# Redesigning a nanobody against the type III effector Maj

F36 is the landmark of this site: an aromatic ring on a target helix, with greasy neighbours such as I4 and L42 and polar ones such as N40, S43 and T46 close by. A binder here has to satisfy both kinds of surface. The target is the type III effector Maj, or perhaps one domain of it. Type III effectors are proteins that bacteria inject into host cells.

Everything below, structures and effects alike, is computed rather than measured.

Target sequence: MAAIEKQYLYTPKAFSCGKVASPADKNQGSAKLFSFAKLNKLSKDTTLQCFGRYYREDVLKNPSGADHGNIRNFMEFGWDGVSFPDGLALKEK

The binder is a nanobody, numbered sequentially along the chain rather than by an antibody scheme.

Starting nanobody: QVQLVETGGGLVQPGGSLKLSCAASGSISSINFMGWYRQAPGKQRELVATMIRGIPMYSEDSVKGRFTISRDNAKNTVYLQMNSLKPEDTAVYYCNAEPRERYLADYWGQGTQVTVSS

This is the structural model for those sequences.
């Protein structure tokens, strides 16, 4: 659904989550979701649930895996571990 | 104190449709967001959909293209339209309300059973 982009302007942004740093051309699905969740003050648990199968299947069922580093680091460090040095990737229109 | 009352569950054949409703009453001003979770036997409770300031958020893998959340703000009611139902959608569906104050626990309905079987 493009519902988020109907109400928000997306601009690619670098961000970090725990020990994972992502430049503005990488992991922008996570950048959008983290930006949306931060603007709307979603809890850690609700935000994790919004990752869907990537969280429930790929991460939770493979605790020793190395994929989805942003989800795995968000589980460990929470919102304190999320930083957007150049601002969030979403702005309200 | 918030009470959540779910309706609309039941037994349906594969490919069928159901529309769930959840009406909130009580201290409605304490509610920030409302949505739907589900829990199948032996599985963790998982988000299905939530309505965040007019923006529907879905669990991408479970509900993509088949379910639609909507809300009637005047009635403090959230709906989940479920189409093209599959046996894997069989679960207890719970209405959830996230409070505005982060120190408060979420509100949950009693759940409504949805069973998809031929």
């Amino acid at each position: 659904m493009a519902a988020i982009e109907k109400q928000y302007l997306y601009t690619p942004k670098a961000f970090s989550c725990g020990k994972v740093a992502s430049p503005a051309d990488k992991n922008q699905g996570s950048a959008k979701l983290f930006s949306f969740a931060k603007l709307n003050k979603l809890s850690k648990d609700t935000t994790l649930q919004c990752f869907g199968r990537y969280y429930r299947e790929d991460v939770l069922k493979n605790p020793s895996g190395a994929d989805h580093g942003n989800i795995r680091n968000f589980m460990e460090f929470g919102w304190d571990g999320v930083s957007f040095p150049d601002g969030l990737a979403l702005k309200e229109k | 104190q918030v009470q959540l009352v779910e309706t609309g569950g039941g037994l349906v054949q594969p490919g069928g449709s159901l529309k769930l409703s959840c009406a909130a009453s009580g201290s409605i001003s304490s509610i920030n967001f409302m949505g739907w979770y589900r829990q199948a036997p032996g599985k963790q409770r998982e988000l299905v959909a939530t309505m965040i300031r007019g923006i529907p958020m879905y669990s991408e893998d479970s509900v993509k293209g088949r379910f639609t959340i909507s809300r009637d703000n005047a009635k403090n009611t959230v709906y989940l339209q479920m189409n093209s139902l599959k046996p894997e959608d069989t679960a207890v569906y719970y209405c959830n309300a996230e409070p505005r104050e982060r120190y408060l626990a979420d509100y949950w309905g009693q759940g409504t059973q949805v069973t998809v079987s031929s």

In the starting model, the binder's I52, I55 and M57, all in CDR2, pack against F36. R53 hydrogen-bonds to the backbone of N40, while E46 in the framework forms a salt bridge with the target's R56. In CDR3, E98 reaches T46 and R102 reaches the backbone of K41.

## F33L/D106Q

What if a CDR1 ring shrinks while a CDR3 acid becomes a neutral amide? F33 packs on the target's N40 and L42; D106 has no steady contact. This design is predicted to bind better than the start, so it becomes the parent. L33 only grazes L42, but Q106 now hydrogen-bonds to S43 and T46. Those new polar contacts probably outweigh the lost packing, though the two substitutions were not separated.

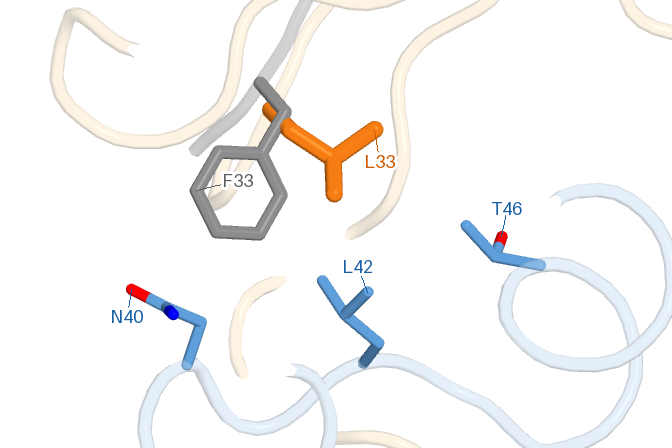
F33L in close-up, with the old side chain gray, the new one orange and the target's N40, L42 and T46 blue. These views use one predicted model apiece and draw its polar contacts as dashes; a bond that most other predictions lack is treated as absent in the text.

## R53A/E98G

How much rests on two charged side chains? In CDR2, R53 hydrogen-bonds to N40. In CDR3, E98 hydrogen-bonds to S43, including its backbone, and to T46. With both side chains cut away, predicted affinity is lower, and the parent stays. The model gives no reliable new pose, but neither alanine nor glycine has a side chain that could replace those hydrogen bonds, which likely matters.

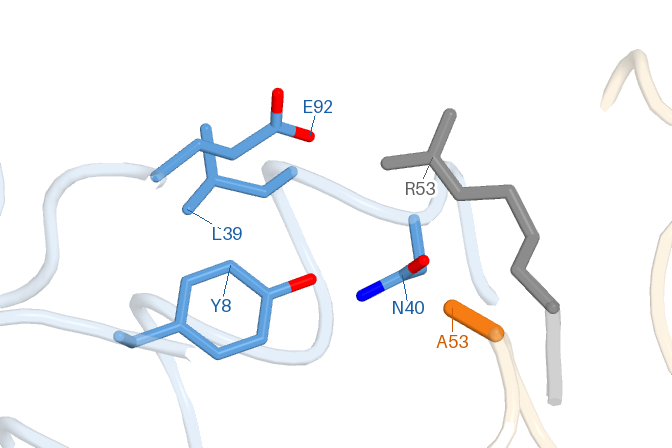
R53A, shown with the target's N40, L39, Y8 and E92.

## N32Y/I52Y

Can two tyrosines work where a small amide and an isoleucine sit? N32, in CDR1, hydrogen-bonds to the backbone of N40 and K41, and I52, in CDR2, packs on F36, N40 and L42. Computed binding goes down sharply, leaving the parent in place. The new contacts can't be read with confidence; tyrosine's bulk at two close-packed positions is a plausible cause.

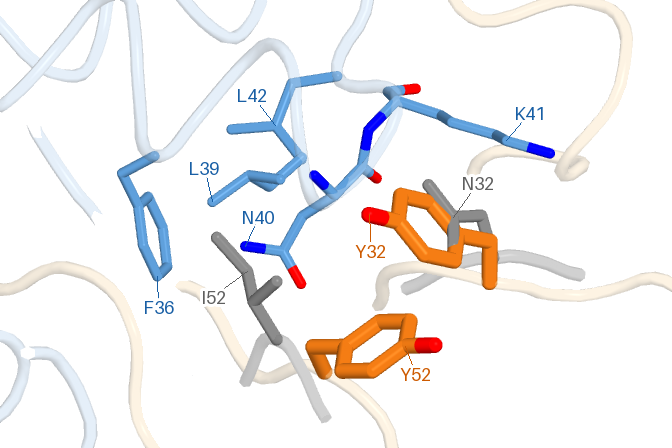
N32Y and I52Y laid onto the parent's pose, with the target's F36, N40, K41 and L42 among the residues drawn.

## R53L/P56W

Would more greasy surface in CDR2 suit this site? R53 holds N40 by a hydrogen bond, while P56 lightly touches A3. The pair is expected to hurt binding badly, so the parent is kept. No dependable pose shows what the new side chains do, but leucine cannot make arginine's polar contact, and tryptophan is far larger than proline.

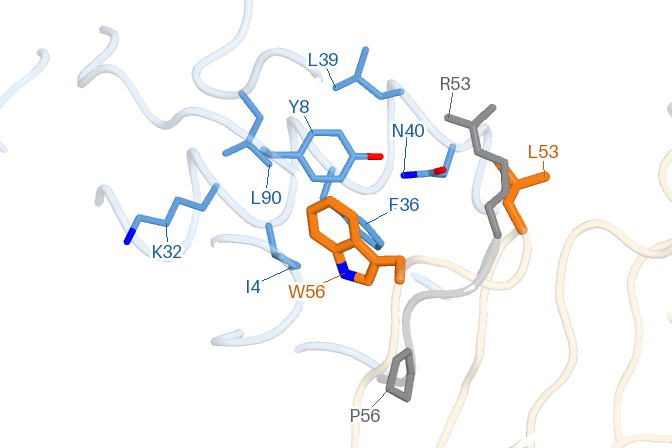
R53L and P56W laid onto the parent's pose, with the target's I4, Y8, F36 and N40 among the residues drawn.

## I55V/Q106Y

Does trimming one carbon from I55 matter, if Q106 also becomes an aromatic? I55 packs on A3, Q7, Y8 and F36; Q106 hydrogen-bonds to S43 and T46. This design is predicted to bind worse, and the parent carries on. Its interface is too uncertain to describe. Valine offers less surface to the pocket and tyrosine lacks the amide, so either change could contribute.

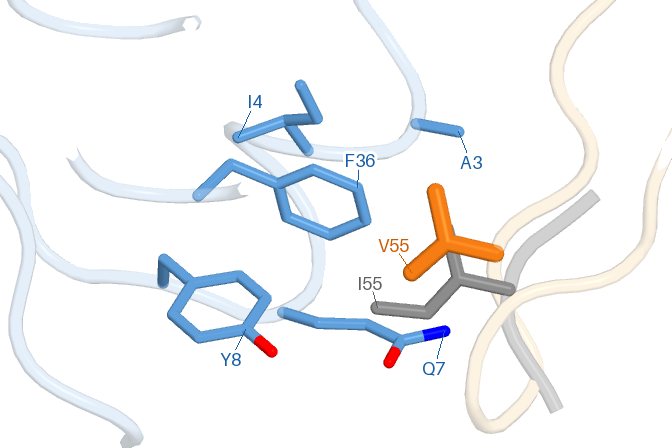
I55V, shown with the target's A3, I4, Q7, Y8 and F36.

## R53W/R102V

What if both arginines give way to uncharged, greasy residues? R53 hydrogen-bonds to N40, and R102, in CDR3, brushes W79. Predicted affinity falls steeply, and the parent is unchanged. The resulting contacts remain unclear. Losing two positive charges along with a hydrogen bond is the likeliest explanation, with no way to divide the blame.

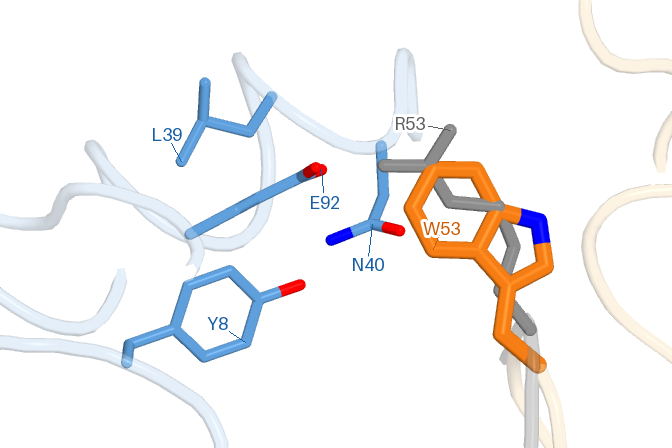
R53W, shown with the target's Y8, L39, N40 and E92.

## L33A/G54I

Could a smaller residue in CDR1 be offset by a bigger one in CDR2? Both old residues touch the target lightly, L33 at L42 and G54 at Q7. Computed binding goes down, so the parent remains. Without a trustworthy pose, the contacts do not explain why; alanine's smaller greasy surface near L42 is one possibility.

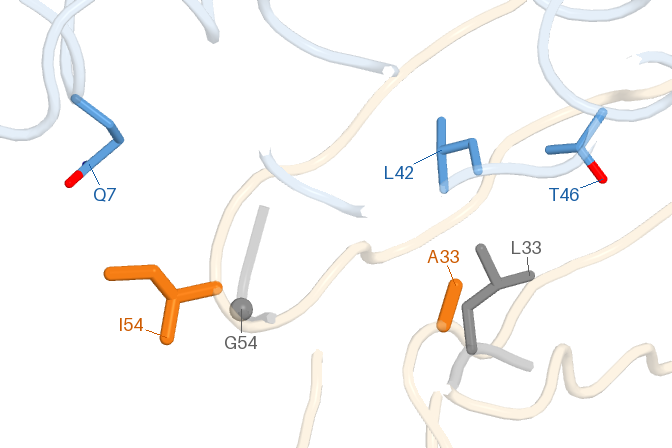
L33A and G54I, shown with the target's Q7, L42 and T46.

## I52V/E98Q

Are two near-lookalikes good enough? I52 packs on F36, N40 and L42, and E98 hydrogen-bonds to S43 and T46. The answer is no for the pair: it is predicted to bind worse, and the parent holds. The new contacts are unresolved. Valine is only slightly smaller than isoleucine, whereas glutamine gives up the negative charge, but this design can't say which change matters.

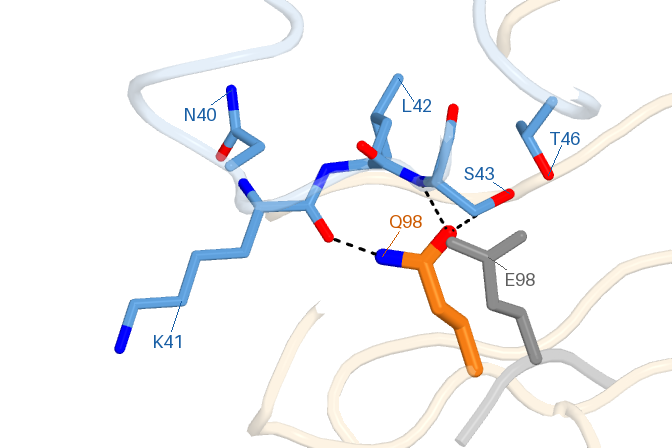
E98Q, shown with the target's N40, K41, L42, S43 and T46.

## L33I/G54D

What about reshaping L33 without shrinking it, while adding a charge at G54? As before, L33 lightly meets L42 and G54 lightly meets Q7. Predicted affinity is lower than the parent's, which therefore stays. The model is not sure enough of its pose to assign contacts, and such faint original ones leave the result largely unexplained.

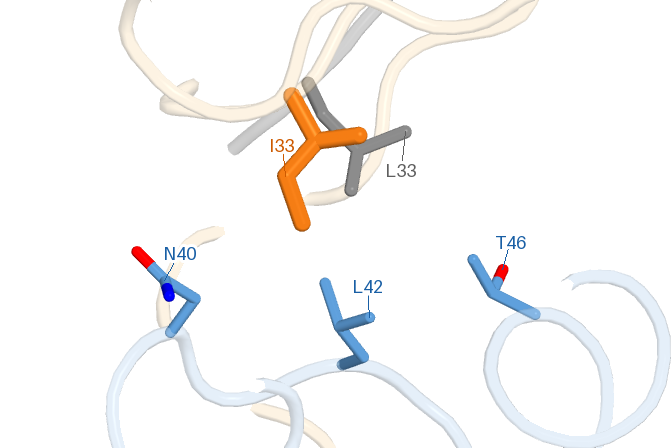
L33I, shown with the target's N40, L42 and T46.

## I52E/S59D

Can CDR2 take two acids? I52 packs on F36, N40 and L42, while S59 makes slight contact with Q49 and G52. The pair is expected to hurt severely, and the parent survives. No firm pose emerges, but a charged glutamate is a poor match for the greasy surface of F36 and L42, a likely part of the problem.

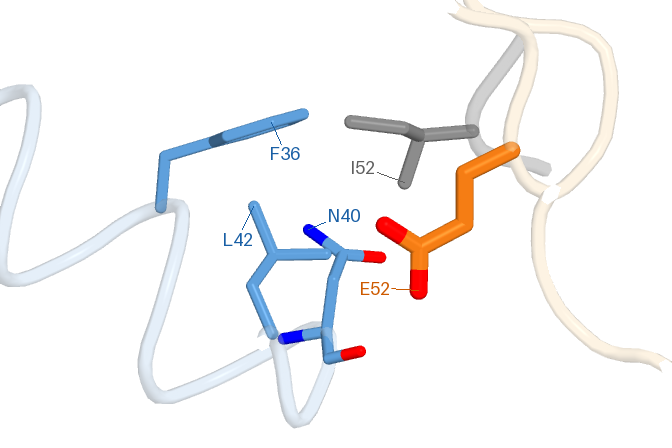
I52E laid onto the parent's pose, with the target's F36, N40 and L42.

## I52V/M57L

What if the greasy CDR2 residues are exchanged for other greasy ones? I52 packs on F36, N40 and L42, and M57 on I4 and F36. Computed binding goes up, making this the new parent. V52 keeps F36 and N40, L57 keeps both of its partners, and the neighbouring P56 now packs on A3. Preserving the greasy character probably helps. Since I52V is acceptable here, E98Q becomes the likelier culprit in the earlier pairing, though the backgrounds differ.

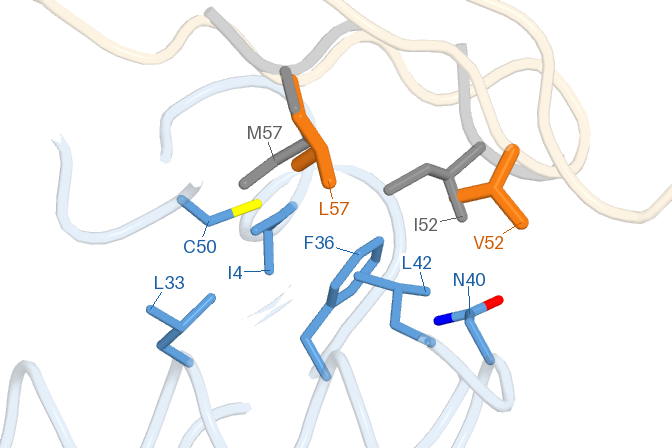
I52V and M57L, with the target's I4, F36, N40, L42 and C50 among the residues drawn.

## I55L/R102T

Is leucine as good as isoleucine at 55, with a shorter polar residue at 102? I55 packs on Q7, Y8 and F36; R102 packs on W79. This design is predicted to bind worse, so the parent stands. L55 meets A3 and Q7 but loses Y8 and F36, and T102 merely grazes K41. Hydrogen bonds from N32 and from the backbone of L47 also vanish. The lost packing on F36 and W79 fits the result.

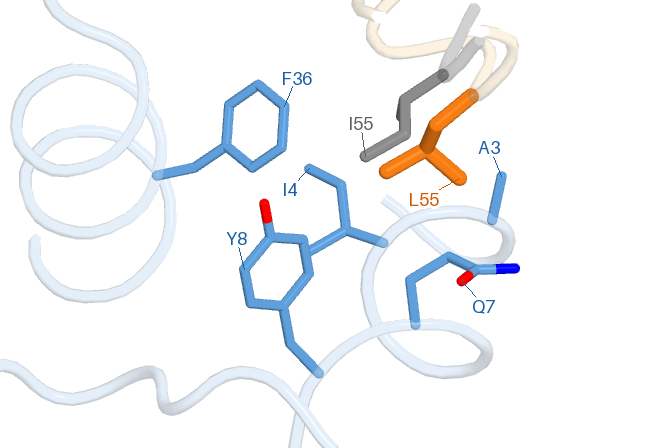
I55L, shown with the target's A3, I4, Q7, Y8 and F36.

## R53Q/I55K

Can R53 lose its charge if I55 gains one? R53 hydrogen-bonds to N40 and forms a salt bridge with the target's E92, while I55 packs on Q7, Y8 and F36. Predicted affinity drops, and the parent is retained. Q53 finds no steady partner and K55 only skims Q7. V52 also loses F36 and N40. A charged lysine probably sits poorly beside that aromatic ring.

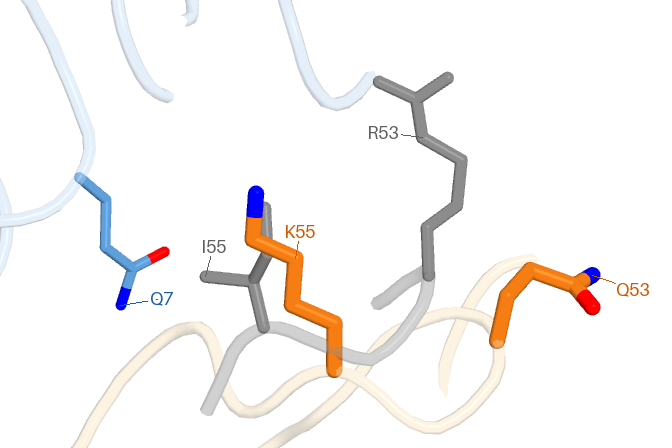
R53Q and I55K, with the parent laid onto the new pose and the target's Q7 drawn.

## P56F/S59G

Does an aromatic at 56 gain anything over proline, with S59 trimmed to glycine? P56 packs on A3, and S59 slightly touches Q49 and G52. Binding is predicted to be far worse; the parent does not change. F56 has no steady contact, while G59 keeps the same light touches. The contacts therefore point towards position 56, where phenylalanine may be too bulky, but they do not prove it.

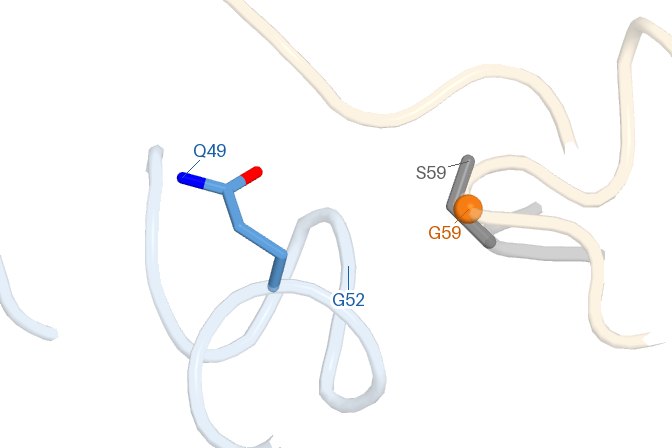
S59G, shown with the target's Q49 and G52.

## P56L/L104G

And a mid-sized greasy residue at 56, with the CDR3 side chain at 104 removed? P56 packs on A3; L104 has no steady contact. The pair is expected to help, and it becomes the parent. L56 lightly touches A3 and I4, and G104 grazes K41 and S43. I55 gains I4, while L57 and Y58 gain C50. Hydrogen bonds from N32 and L47 are lost, so the gain is only partly explained, perhaps by the added greasy packing.

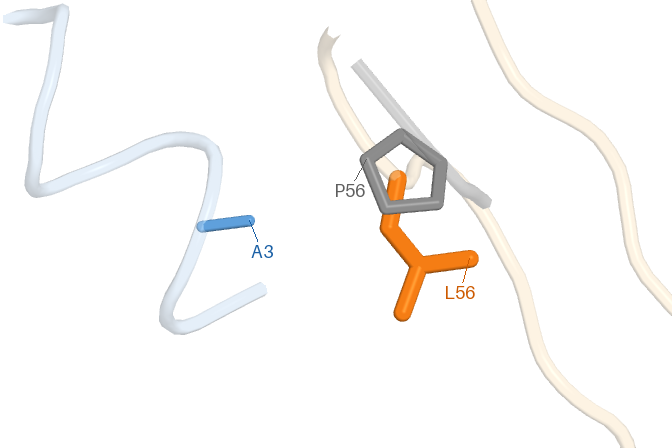
P56L, shown with the target's A3.

## Y58V/E98S

Can Y58 and E98 both be cut down? Y58, in CDR2, packs on C50 and G52, and E98 hydrogen-bonds to S43 and T46. Predicted affinity falls a long way, leaving the parent as it was. The new interface can't be modelled with confidence. Valine lacks tyrosine's broad ring, and serine lacks glutamate's charge and reach, so both losses may count.

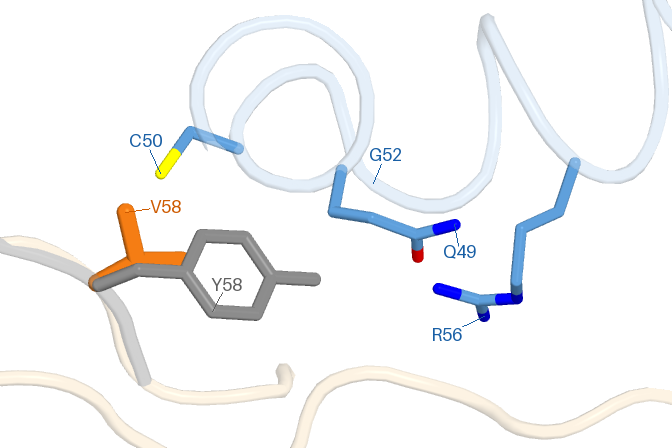
Y58V laid onto the parent's pose, with the target's Q49, C50, G52 and R56.

## G54N/E101S

What do a small amide in CDR2 and a small neutral residue in CDR3 bring? Neither G54 nor E101 has a steady contact. This design is predicted to bind better, and it replaces the parent. N54 lightly touches Q7, and the backbones of S101 and K41 now hydrogen-bond. Nearby, R100 packs on K41 and hydrogen-bonds to the backbone of L39, despite the like charge of K41, while Y103 loses K41 and W79. Serine's smaller size may let the loop settle closer, but that is a guess.

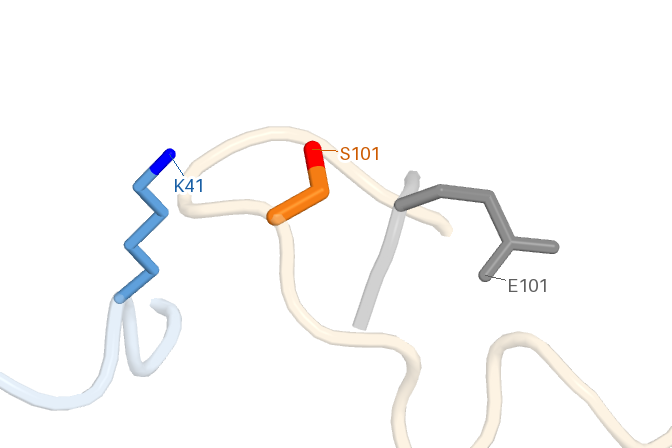
E101S, with the parent laid onto the new pose and the target's K41 drawn.

## The design that comes out on top

That last design is the overall best, and is predicted to bind far better than the start. It carries F33L, I52V, G54N, P56L, M57L, E101S, L104G and D106Q.

Final nanobody: QVQLVETGGGLVQPGGSLKLSCAASGSISSINLMGWYRQAPGKQRELVATMVRNILLYSEDSVKGRFTISRDNAKNTVYLQMNSLKPEDTAVYYCNAEPRSRYGAQYWGQGTQVTVSS

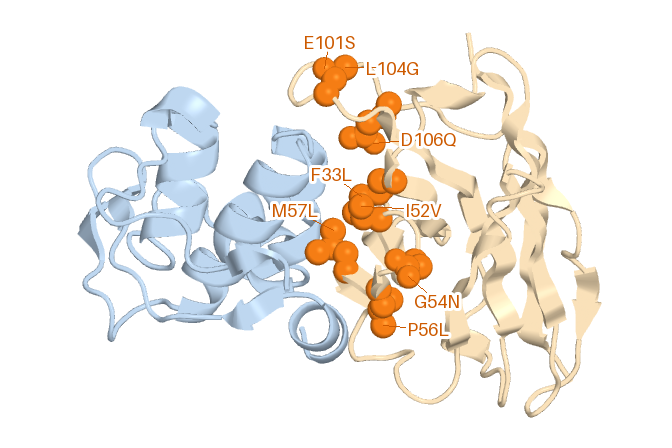
The whole final complex, with the target pale blue, the binder pale orange and the side chains that differ from the start as orange spheres.

## What this target wants from a binder

The predictions favor a greasy CDR2 face against F36, I4 and C50. Position 55 wants isoleucine: valine, leucine and lysine all appear in weaker designs. Position 52 accepts isoleucine or valine, but the designs with tyrosine or glutamate there do far worse. Leucine serves well at 57. At 56, leucine appears in a better design, while those with tryptophan or phenylalanine fare badly.

Around that face, the predictions favor specific polar side chains. R53 answers N40, and every design that replaces it is weaker. E98 answers S43 and T46, and glycine, glutamine and serine there all come with losses. Q106 adds to the same polar patch. Keeping N32, Y58 and R102 also looks prudent, as does E46, whose salt bridge with R56 was never tested by substitution.

What to avoid, then, is charge against F36, oversized side chains in CDR2, and trading away the polar side chains that reach N40, S43 and T46. Because every design changed two residues at once, these are well-supported leanings rather than isolated effects.